Engineer: How does the starting antibody Fv sit on its target, a lipoyl-binding domain-containing protein?

Target: MSEVDFTLPQLAETLTEGTVTRWLKQPGDQVAEGEPLVEVETDKVNNQLESPVAGTLSEIVAPEGGTVPVGALLARLRTEKR

Starting design: VH: QVQLQESGPGLVKPSETLSLTCTVSGFSLTSYIVHWVRQAPGKGLEWLGVILSSGKTFYNTPFTSRLTISVDTSKNQFSLKLSSVTAADTAVYYCAREDSIGRRHWGQGTLVTVSS VL: EIVLTQSPDFQSVTPKEKVTITCRASQSVGTALHWYQQKPDQSPKLLIKHATTLVSGIPSRFSGSGSGTDFTLTINSLEAEDAATYYCQQPFSNQRTFGQGTKLEIK

Modelled complex:
């Protein structure tokens, strides 16, 4: 089993932070690669960030309503990929 | 230039509703994150809540039953309503905006006194 | 709720000295921690965002460090105008909190 860090990407060149508006999955949920996990508000555009791997959402680190910098850990995923 | 100005009655009676407005200019009302923060005389800063441009609100837990934060984009105003006030709600009330590049803009604050 | 505990509560300092203020979070906030300065009868002013990033227009004598639970604001050569109350603040959770504040006075 591998843990994969799911972080806030650089969505635009000038952005320094994002606010988590809604988690679309909960810890324990199975997720597919490319499946939307979380909505993040930066400018006035909501961005749905997608899972980079198939697996299980194991932990939400950045809760709804919080503002975190680019690169911050949002969640941990667990994959069975070898 | 971004400006925020709090306004409302300076005196509110116990058990009544405290109602404040934050009049804004210099930024788009389609792109905002606006907080309310208060400070009792001689005390520290206390976060009350936030409204996002999606319309979503988050409130500080002790206030969830008494607090409403809203926006009227046609008037360039954000509003705070705090019901059932007591003397413990006497404070300077601030509105504050953050933008997408992490800047913060604060109003100058308005004192609200809760007294009989 | 994430409690932020600052140290010290109060410090009397001499101009030109190095000043260090700490902020400890009750649980990890990563680097999501801000430092504010507030002078009497004024609104708070953001000094440092995201633990270490100096805000544009803030003098370079201010710096921030730390991550997780332990954070430090440093003023390398204190000036008289730096007499103020300093707050750390975490935006990490939907229950944003401030530290209790650190008051700096000039001797």
């Amino acid at each position: 089993m591998s843990e994969v860090d799911f972080t806030l990407p650089q969505l635009a060149e000038t952005l320094t932070e994002g606010t988590v508006t809604r988690w679309l999955k909960q810890p324990g949920d199975q997720v597919a690669e490319g499946e939307p996990l979380v909505e993040v508000e930066t400018d006035k555009v909501n961005n749905q960030l997608e899972s980079p791997v198939a697996g299980t959402l194991s932990e939400i680190v950045a809760p709804e309503g919080g503002t975190v910098p680019v690169g911050a850990l949002l969640a941990r995923l667990r994959t069975e990929k070898r | 230039q971004v400006q925020l100005q709090e306004s409302g009655p300076g005196l509110v009676k116990p058990s009544e509703t405290l109602s404040l407005t934050c009049t804004v200019s210099g930024f788009s009302l389609t792109s905002y994150i606006v907080h309310w923060v208060r400070q009792a005389p001689g005390k520290g800063l206390e976060w009350l809540g936030v409204i996002l441009s999606s319309g979503k609100t988050f409130y500080n837990t002790p206030f969830t039953s008494r607090l409403t934060i809203s926006v009227d984009t046609s008037k360039n105003q954000f509003s705070l309503k705090l019901s059932s006030v007591t003397a413990a709600d006497t404070a300077v009330y601030y509105c504050a905006r953050e933008d997408s590049i992490g800047r913060r803009h604060w109003g100058q604050g308005t004192l609200v006194t809760v007294s009989s | 709720e994430i409690v932020l505990t600052q140290s010290p509560d109060f410090q009397s300092v001499t101009p030109k000295e190095k000043v260090t203020i700490t902020c400890r979070a009750s649980q990890s906030v990563g680097t999501a921690l801000h430092w504010y300065q507030q002078k009497p009868d004024q609104s708070p002013k953001l000094l440092i965002k995201h633990a270490t990033t100096l805000v544009s227009g803030i003098p370079s004598r201010f710096s921030g460090s730390g991550s997780g639970t332990d954070f430090t604001l440093t003023i390398n050569s204190l000036e008289a105008e730096d007499a103020a109350t300093y707050y750390c603040q975490q935006p990490f959770s939907n229950q944003r909190t401030f530290g209790q504040g650190t008051k700096l006075e000039i001797k």

Analyst: Structures and binding changes alike come from computed predictions for each variant, not from measurement. Numbering is sequential along each chain, with HC for heavy and LC for light.

HC Ser53 and Ser54 hydrogen-bond to target Glu41, and HC Ser100 to target Asp43. Target Glu17 forms a salt bridge with HC Arg104 and a hydrogen bond with LC His50. In CDR-L3, LC Phe92 rests against target Val61, Ala62, Pro63 and Val68, while LC Pro91 and Arg96 hydrogen-bond to target Thr67.

Engineer: Would LC N94Q make the binder better?

Analyst: Probably, yes; predicted binding improves, and this variant becomes the reference, the best design so far. Both amides lie against target Gly65. The longer glutamine may fit more comfortably, but the contacts show no clear cause.

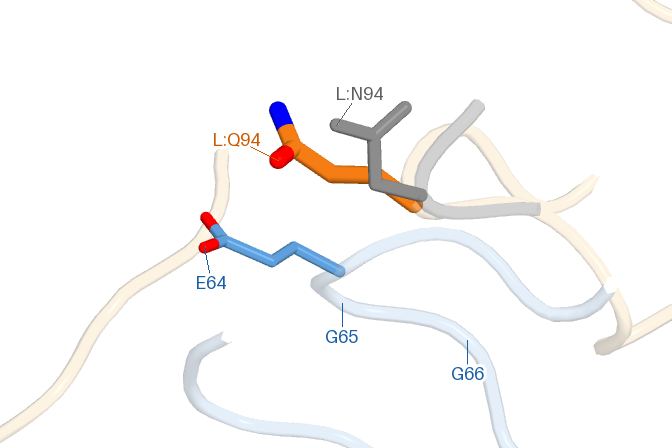
LC N94Q near target Glu64, Gly65 and Gly66, with the old side chain gray, the new one orange and target residues blue. The close-ups each come from a single predicted structure, whose polar contacts are dashed; the description keeps to bonds found in a majority of the models.

Engineer: After HC S54R, does the binder attach better than before?

Analyst: No, it is predicted to attach about as before, so the reference stands. Serine's hydrogen bonds to target Glu41 give way to glancing contacts with target Glu39, Glu41 and Asn46. Arginine's attraction to this acidic patch may offset the loss.

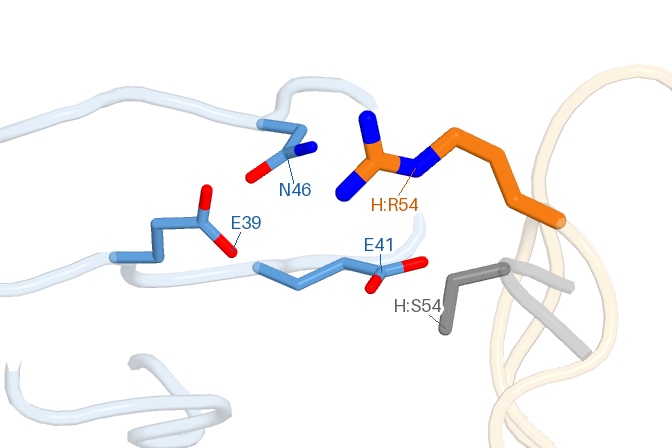
HC S54R beside target Glu39, Glu41 and Asn46.

Engineer: Is it correct to say that LC F92G outperforms the reference?

Analyst: No; it is predicted to underperform by a wide margin. Phenylalanine covers the hydrophobic patch around target Val61 and Val68, whereas glycine has no side chain and cannot be placed reliably. Lost packing and a looser loop are plausible causes.

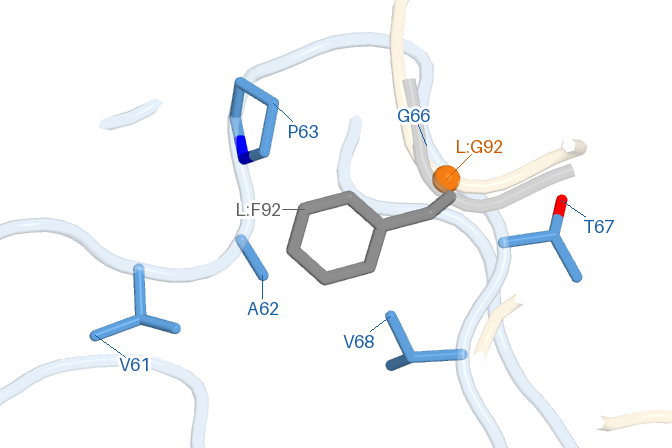
LC F92G with target Val61, Ala62, Pro63 and Val68.

Engineer: Is HC S100N/LC F92Y harmful or helpful?

Analyst: Very harmful, according to the prediction. HC Ser100 hydrogen-bonds to target Thr16, Glu17 and Asp43, while asparagine merely leans on that aspartate. LC Tyr92 bonds to the backbone of target Val61, but retains only target Pro63 from the old packing. Either substitution could be responsible.

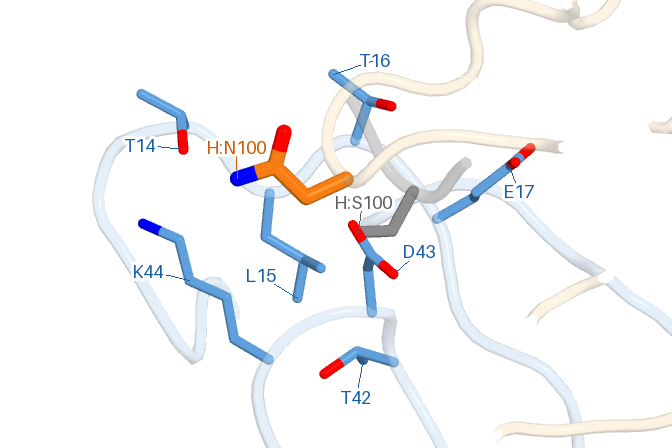
HC S100N among target Thr16, Glu17, Thr42 and Asp43.

Engineer: Would HC S100H improve the binder?

Analyst: Probably not; modelled binding looks unchanged, and serine stays. Histidine preserves the backbone bonds to target Thr16 and Glu17, and trades the bond to target Asp43 for one to the target's Glu41 backbone. Its added packing may be cancelled by losses elsewhere: HC Ser54 releases target Glu41, and HC Arg97 loses a salt bridge with target Asp43.

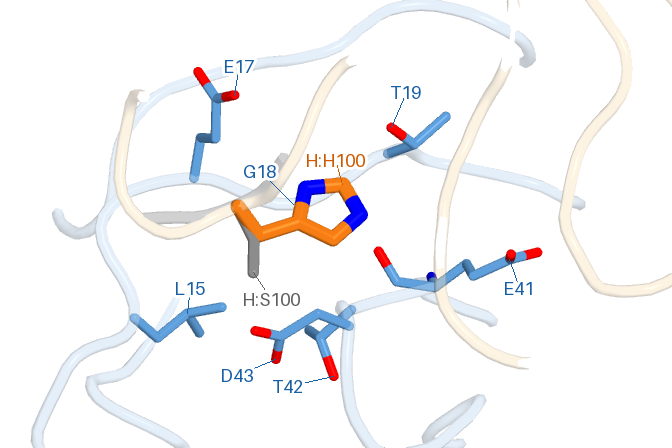
HC S100H with target Leu15, Glu17, Glu41, Thr42 and Asp43.

Engineer: Can you say whether HC T30S/S31E makes it attach better?

Analyst: Yes, it is expected to, and the pair enters the reference. HC position 30 has no lasting contact either way. HC Ser31 bonds to the backbone of target Asp43, whereas glutamate meets target Lys44. Their opposite charges may help, though the trial isolates neither substitution.

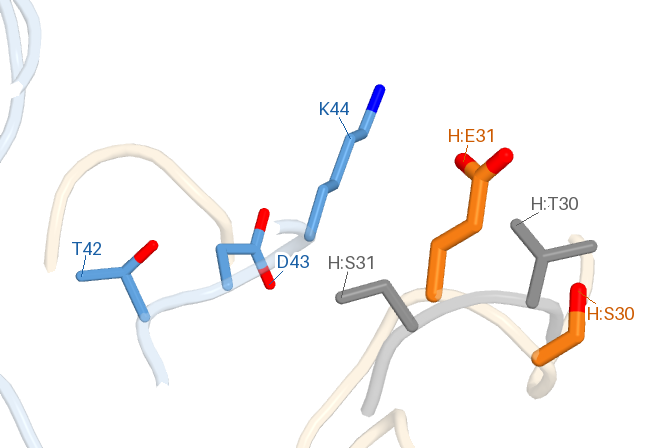
HC T30S/S31E near target Thr42, Asp43 and Lys44.

Engineer: On this background, is it fair to say HC S54R outperforms the reference?

Analyst: It is; predicted binding improves, and arginine is carried forward. This time it keeps the backbone hydrogen bond to target Glu41 and lies along that residue and target Asn46. HC Ile33 and Ser53 also gain contact with target Asp43. The neighbouring CDR-H1 substitutions apparently change how arginine settles.

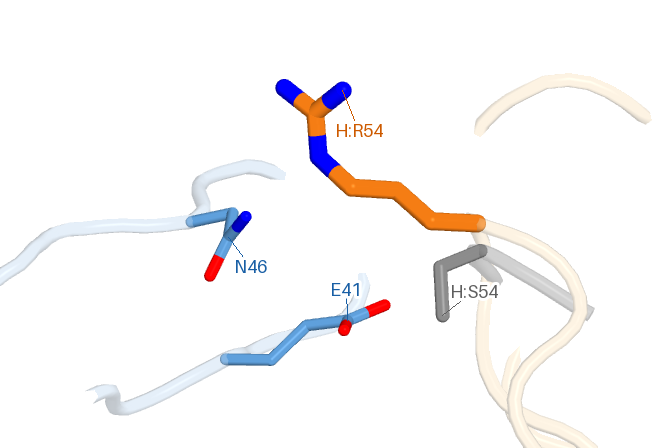
HC S54R alongside target Glu41 and Asn46.

Engineer: Does HC S30D/LC Q94I harm or help?

Analyst: It harms predicted binding and is dropped. LC Ile94 touches target Gly65 as glutamine does, and HC position 30 goes from grazing target Asp43 to grazing target Lys44. The cost may be indirect: HC Glu31 loses a salt bridge to that lysine, and HC Ser53 a hydrogen bond to target Glu41.

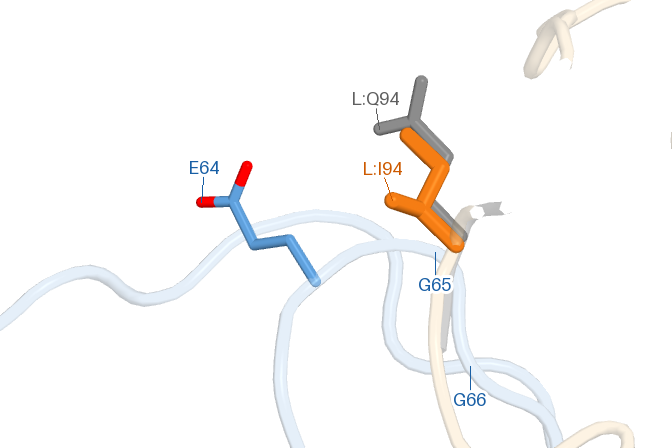
LC Q94I beside target Glu64, Gly65 and Gly66.

Engineer: Would HC I33T/LC K49Y make a better binder?

Analyst: Probably, yes; the prediction improves, and both join the reference. Threonine gives up isoleucine's contacts with target Thr42 and Asp43, while LC framework position 49 only brushes target Thr16 either way. HC Ser53 and Arg54 gain hydrogen bonds to the target backbone at Asp43 and Lys44, respectively. These may outweigh the salt bridges lost by HC Glu31 and Arg97, but neither substitution can be credited alone.

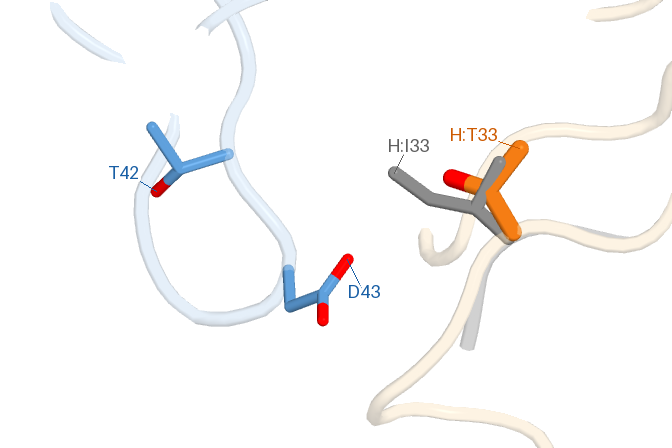
HC I33T near target Thr42 and Asp43.

Engineer: With HC R54N/LC Q94L, does it attach better?

Analyst: No, it is predicted to attach far less well. HC Asn54 holds target Glu41 but loses arginine's reach to target Asn46 and Lys44, and HC Ser53 loses its bond to target Asp43. LC Leu94 still meets target Gly65. The heavy-chain losses offer an explanation, although leucine may contribute.

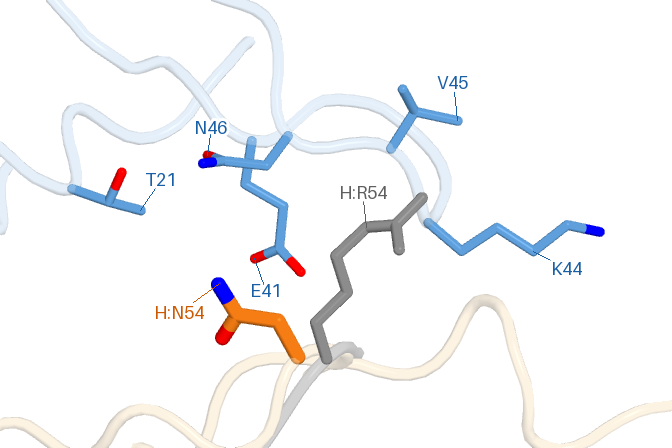
HC R54N with target Glu41, Lys44, Val45 and Asn46.

Engineer: Is it correct that HC Y32F beats the reference?

Analyst: No; computed performance is on par, so tyrosine stays. Neither ring engages the target consistently, which may be why the hydroxyl matters little.

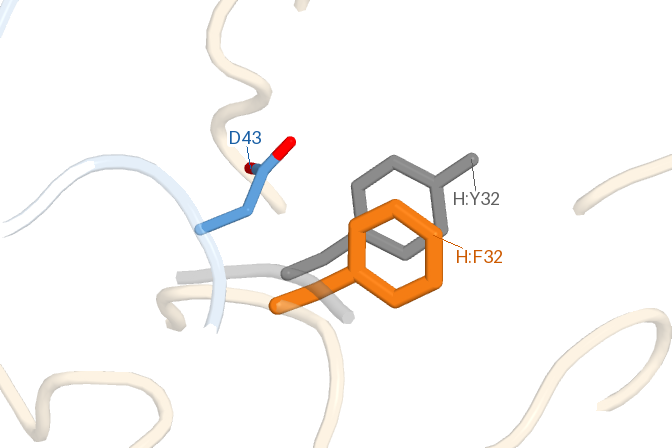
HC Y32F and target Asp43.

Engineer: Is LC P91V harmful or helpful?

Analyst: Harmful, the prediction suggests. Valine keeps the backbone hydrogen bond with target Thr67 and even adds packing, so the contacts do not explain the decline. Proline's rigidity may help shape the loop.

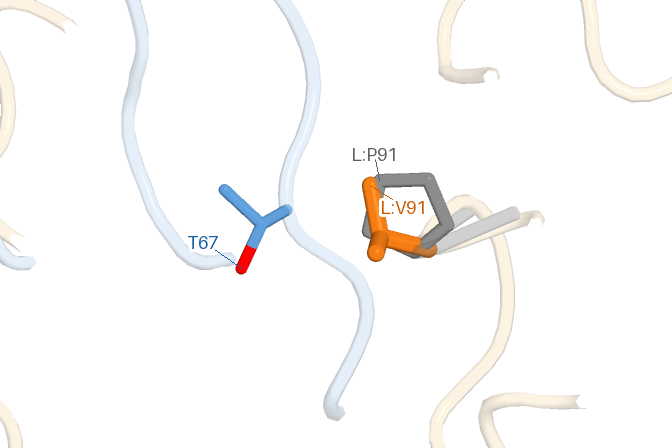
LC P91V beside target Thr67.

Engineer: Would HC I101T make the binder better?

Analyst: Probably not; predicted binding looks unchanged, and the reference stands. Isoleucine sits against target Thr14, while threonine only skims target Thr14 and Thr16. That packing seems to contribute little.

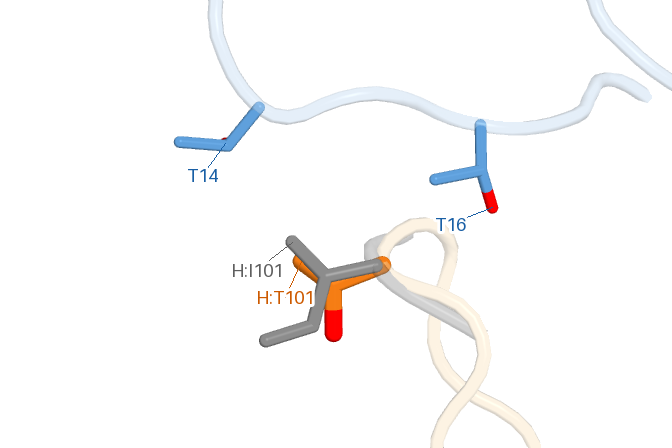
HC I101T near target Thr14 and Thr16.

Engineer: Does it attach better after HC I101S?

Analyst: No, about as before in the prediction, so isoleucine remains. Serine likewise makes only faint contact. HC Ser100 gains a backbone bond with target Glu17 as HC Arg54 loses its bond to target Lys44, perhaps an even trade.

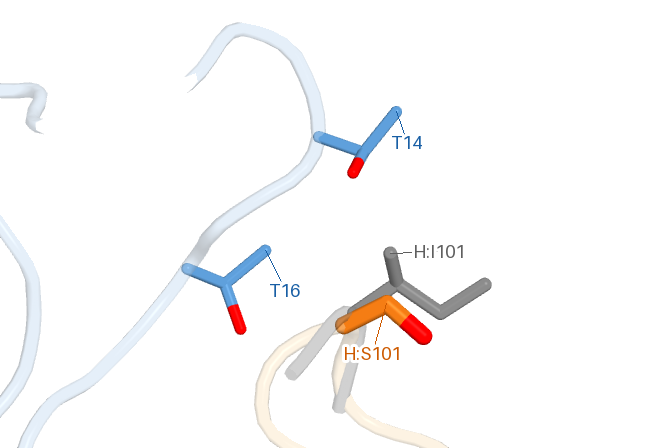
HC I101S with target Thr14 and Thr16.

Engineer: Is it accurate to say HC S53Y/LC S93T outperforms the reference?

Analyst: No; it is modelled as on par and is not kept. HC Tyr53 replaces serine's hydrogen bonds with broad contact from target Glu41 to Lys44. LC Thr93 rests on target Pro63, which serine hardly reaches. Added packing may compensate for the lost bonds.

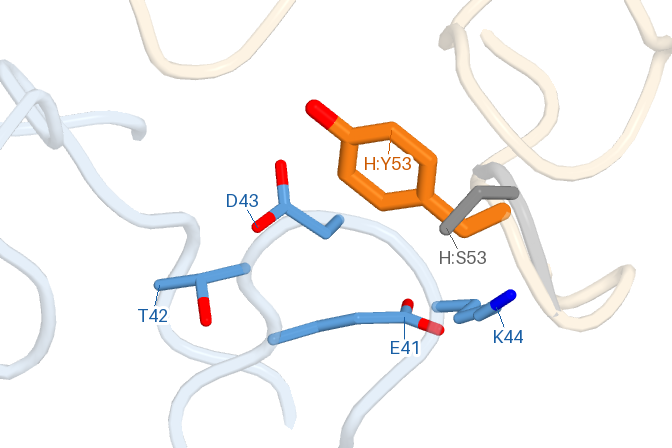
HC S53Y beside target Glu41, Thr42, Asp43 and Lys44.

Engineer: Is HC R54L/LC P91L harmful or helpful?

Analyst: Harmful to predicted binding, so it is dropped. HC Leu54 keeps the backbone bond to target Glu41 and spreads over target Lys44, Val45 and Asn46, but loses the hydrogen bond to that lysine's backbone. LC Leu91, like valine, keeps its bond and adds packing at target Thr67. Losing proline could again be costly, but the two effects cannot be separated.

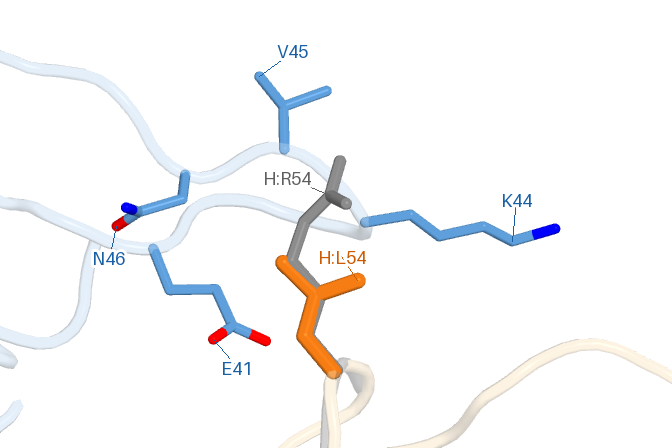
HC R54L among target Glu41, Lys44, Val45 and Asn46.

Engineer: Which design comes out best overall?

Analyst: The one carrying HC T30S/S31E/I33T/S54R and LC K49Y/N94Q. It is predicted to bind far better than the start, with a confidently modelled interface.

Final design: VH: QVQLQESGPGLVKPSETLSLTCTVSGFSLSEYTVHWVRQAPGKGLEWLGVILSRGKTFYNTPFTSRLTISVDTSKNQFSLKLSSVTAADTAVYYCAREDSIGRRHWGQGTLVTVSS VL: EIVLTQSPDFQSVTPKEKVTITCRASQSVGTALHWYQQKPDQSPKLLIYHATTLVSGIPSRFSGSGSGTDFTLTINSLEAEDAATYYCQQPFSQQRTFGQGTKLEIK

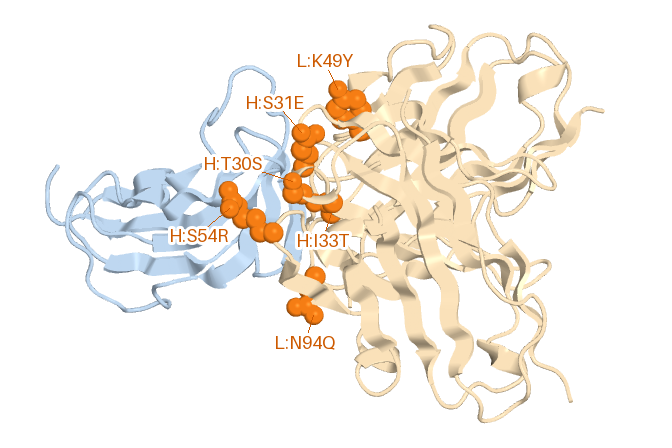
The final complex, with the target pale blue, the binder pale orange and side chains that differ from the start as orange spheres.

Engineer: What does this target want from a binder?

Analyst: In CDR-L3, the predictions favor phenylalanine at LC 92 over the hydrophobic patch, proline at LC 91 and glutamine at LC 94. Along target Glu41 to Asn46, they favor hydrogen bonding from HC Ser53 and the long HC Arg54, whose benefit appears only once HC T30S/S31E is present. That pair and HC I33T/LC K49Y are supported only as pairs.

HC 100 accepts serine or histidine, both of which keep backbone bonds to target Thr16, while HC 101 tolerates smaller polar residues. HC Arg104 and LC His50 hold target Glu17, and LC Arg96 holds target Gly65 and Thr67, though no trial tests them.

The predictions argue against glycine at LC 92 and valine at LC 91. With less certainty, because these come only in pairs, they also discourage asparagine at HC 54 or 100, leucine at HC 54 or LC 91, tyrosine at LC 92, and aliphatic side chains at LC 94.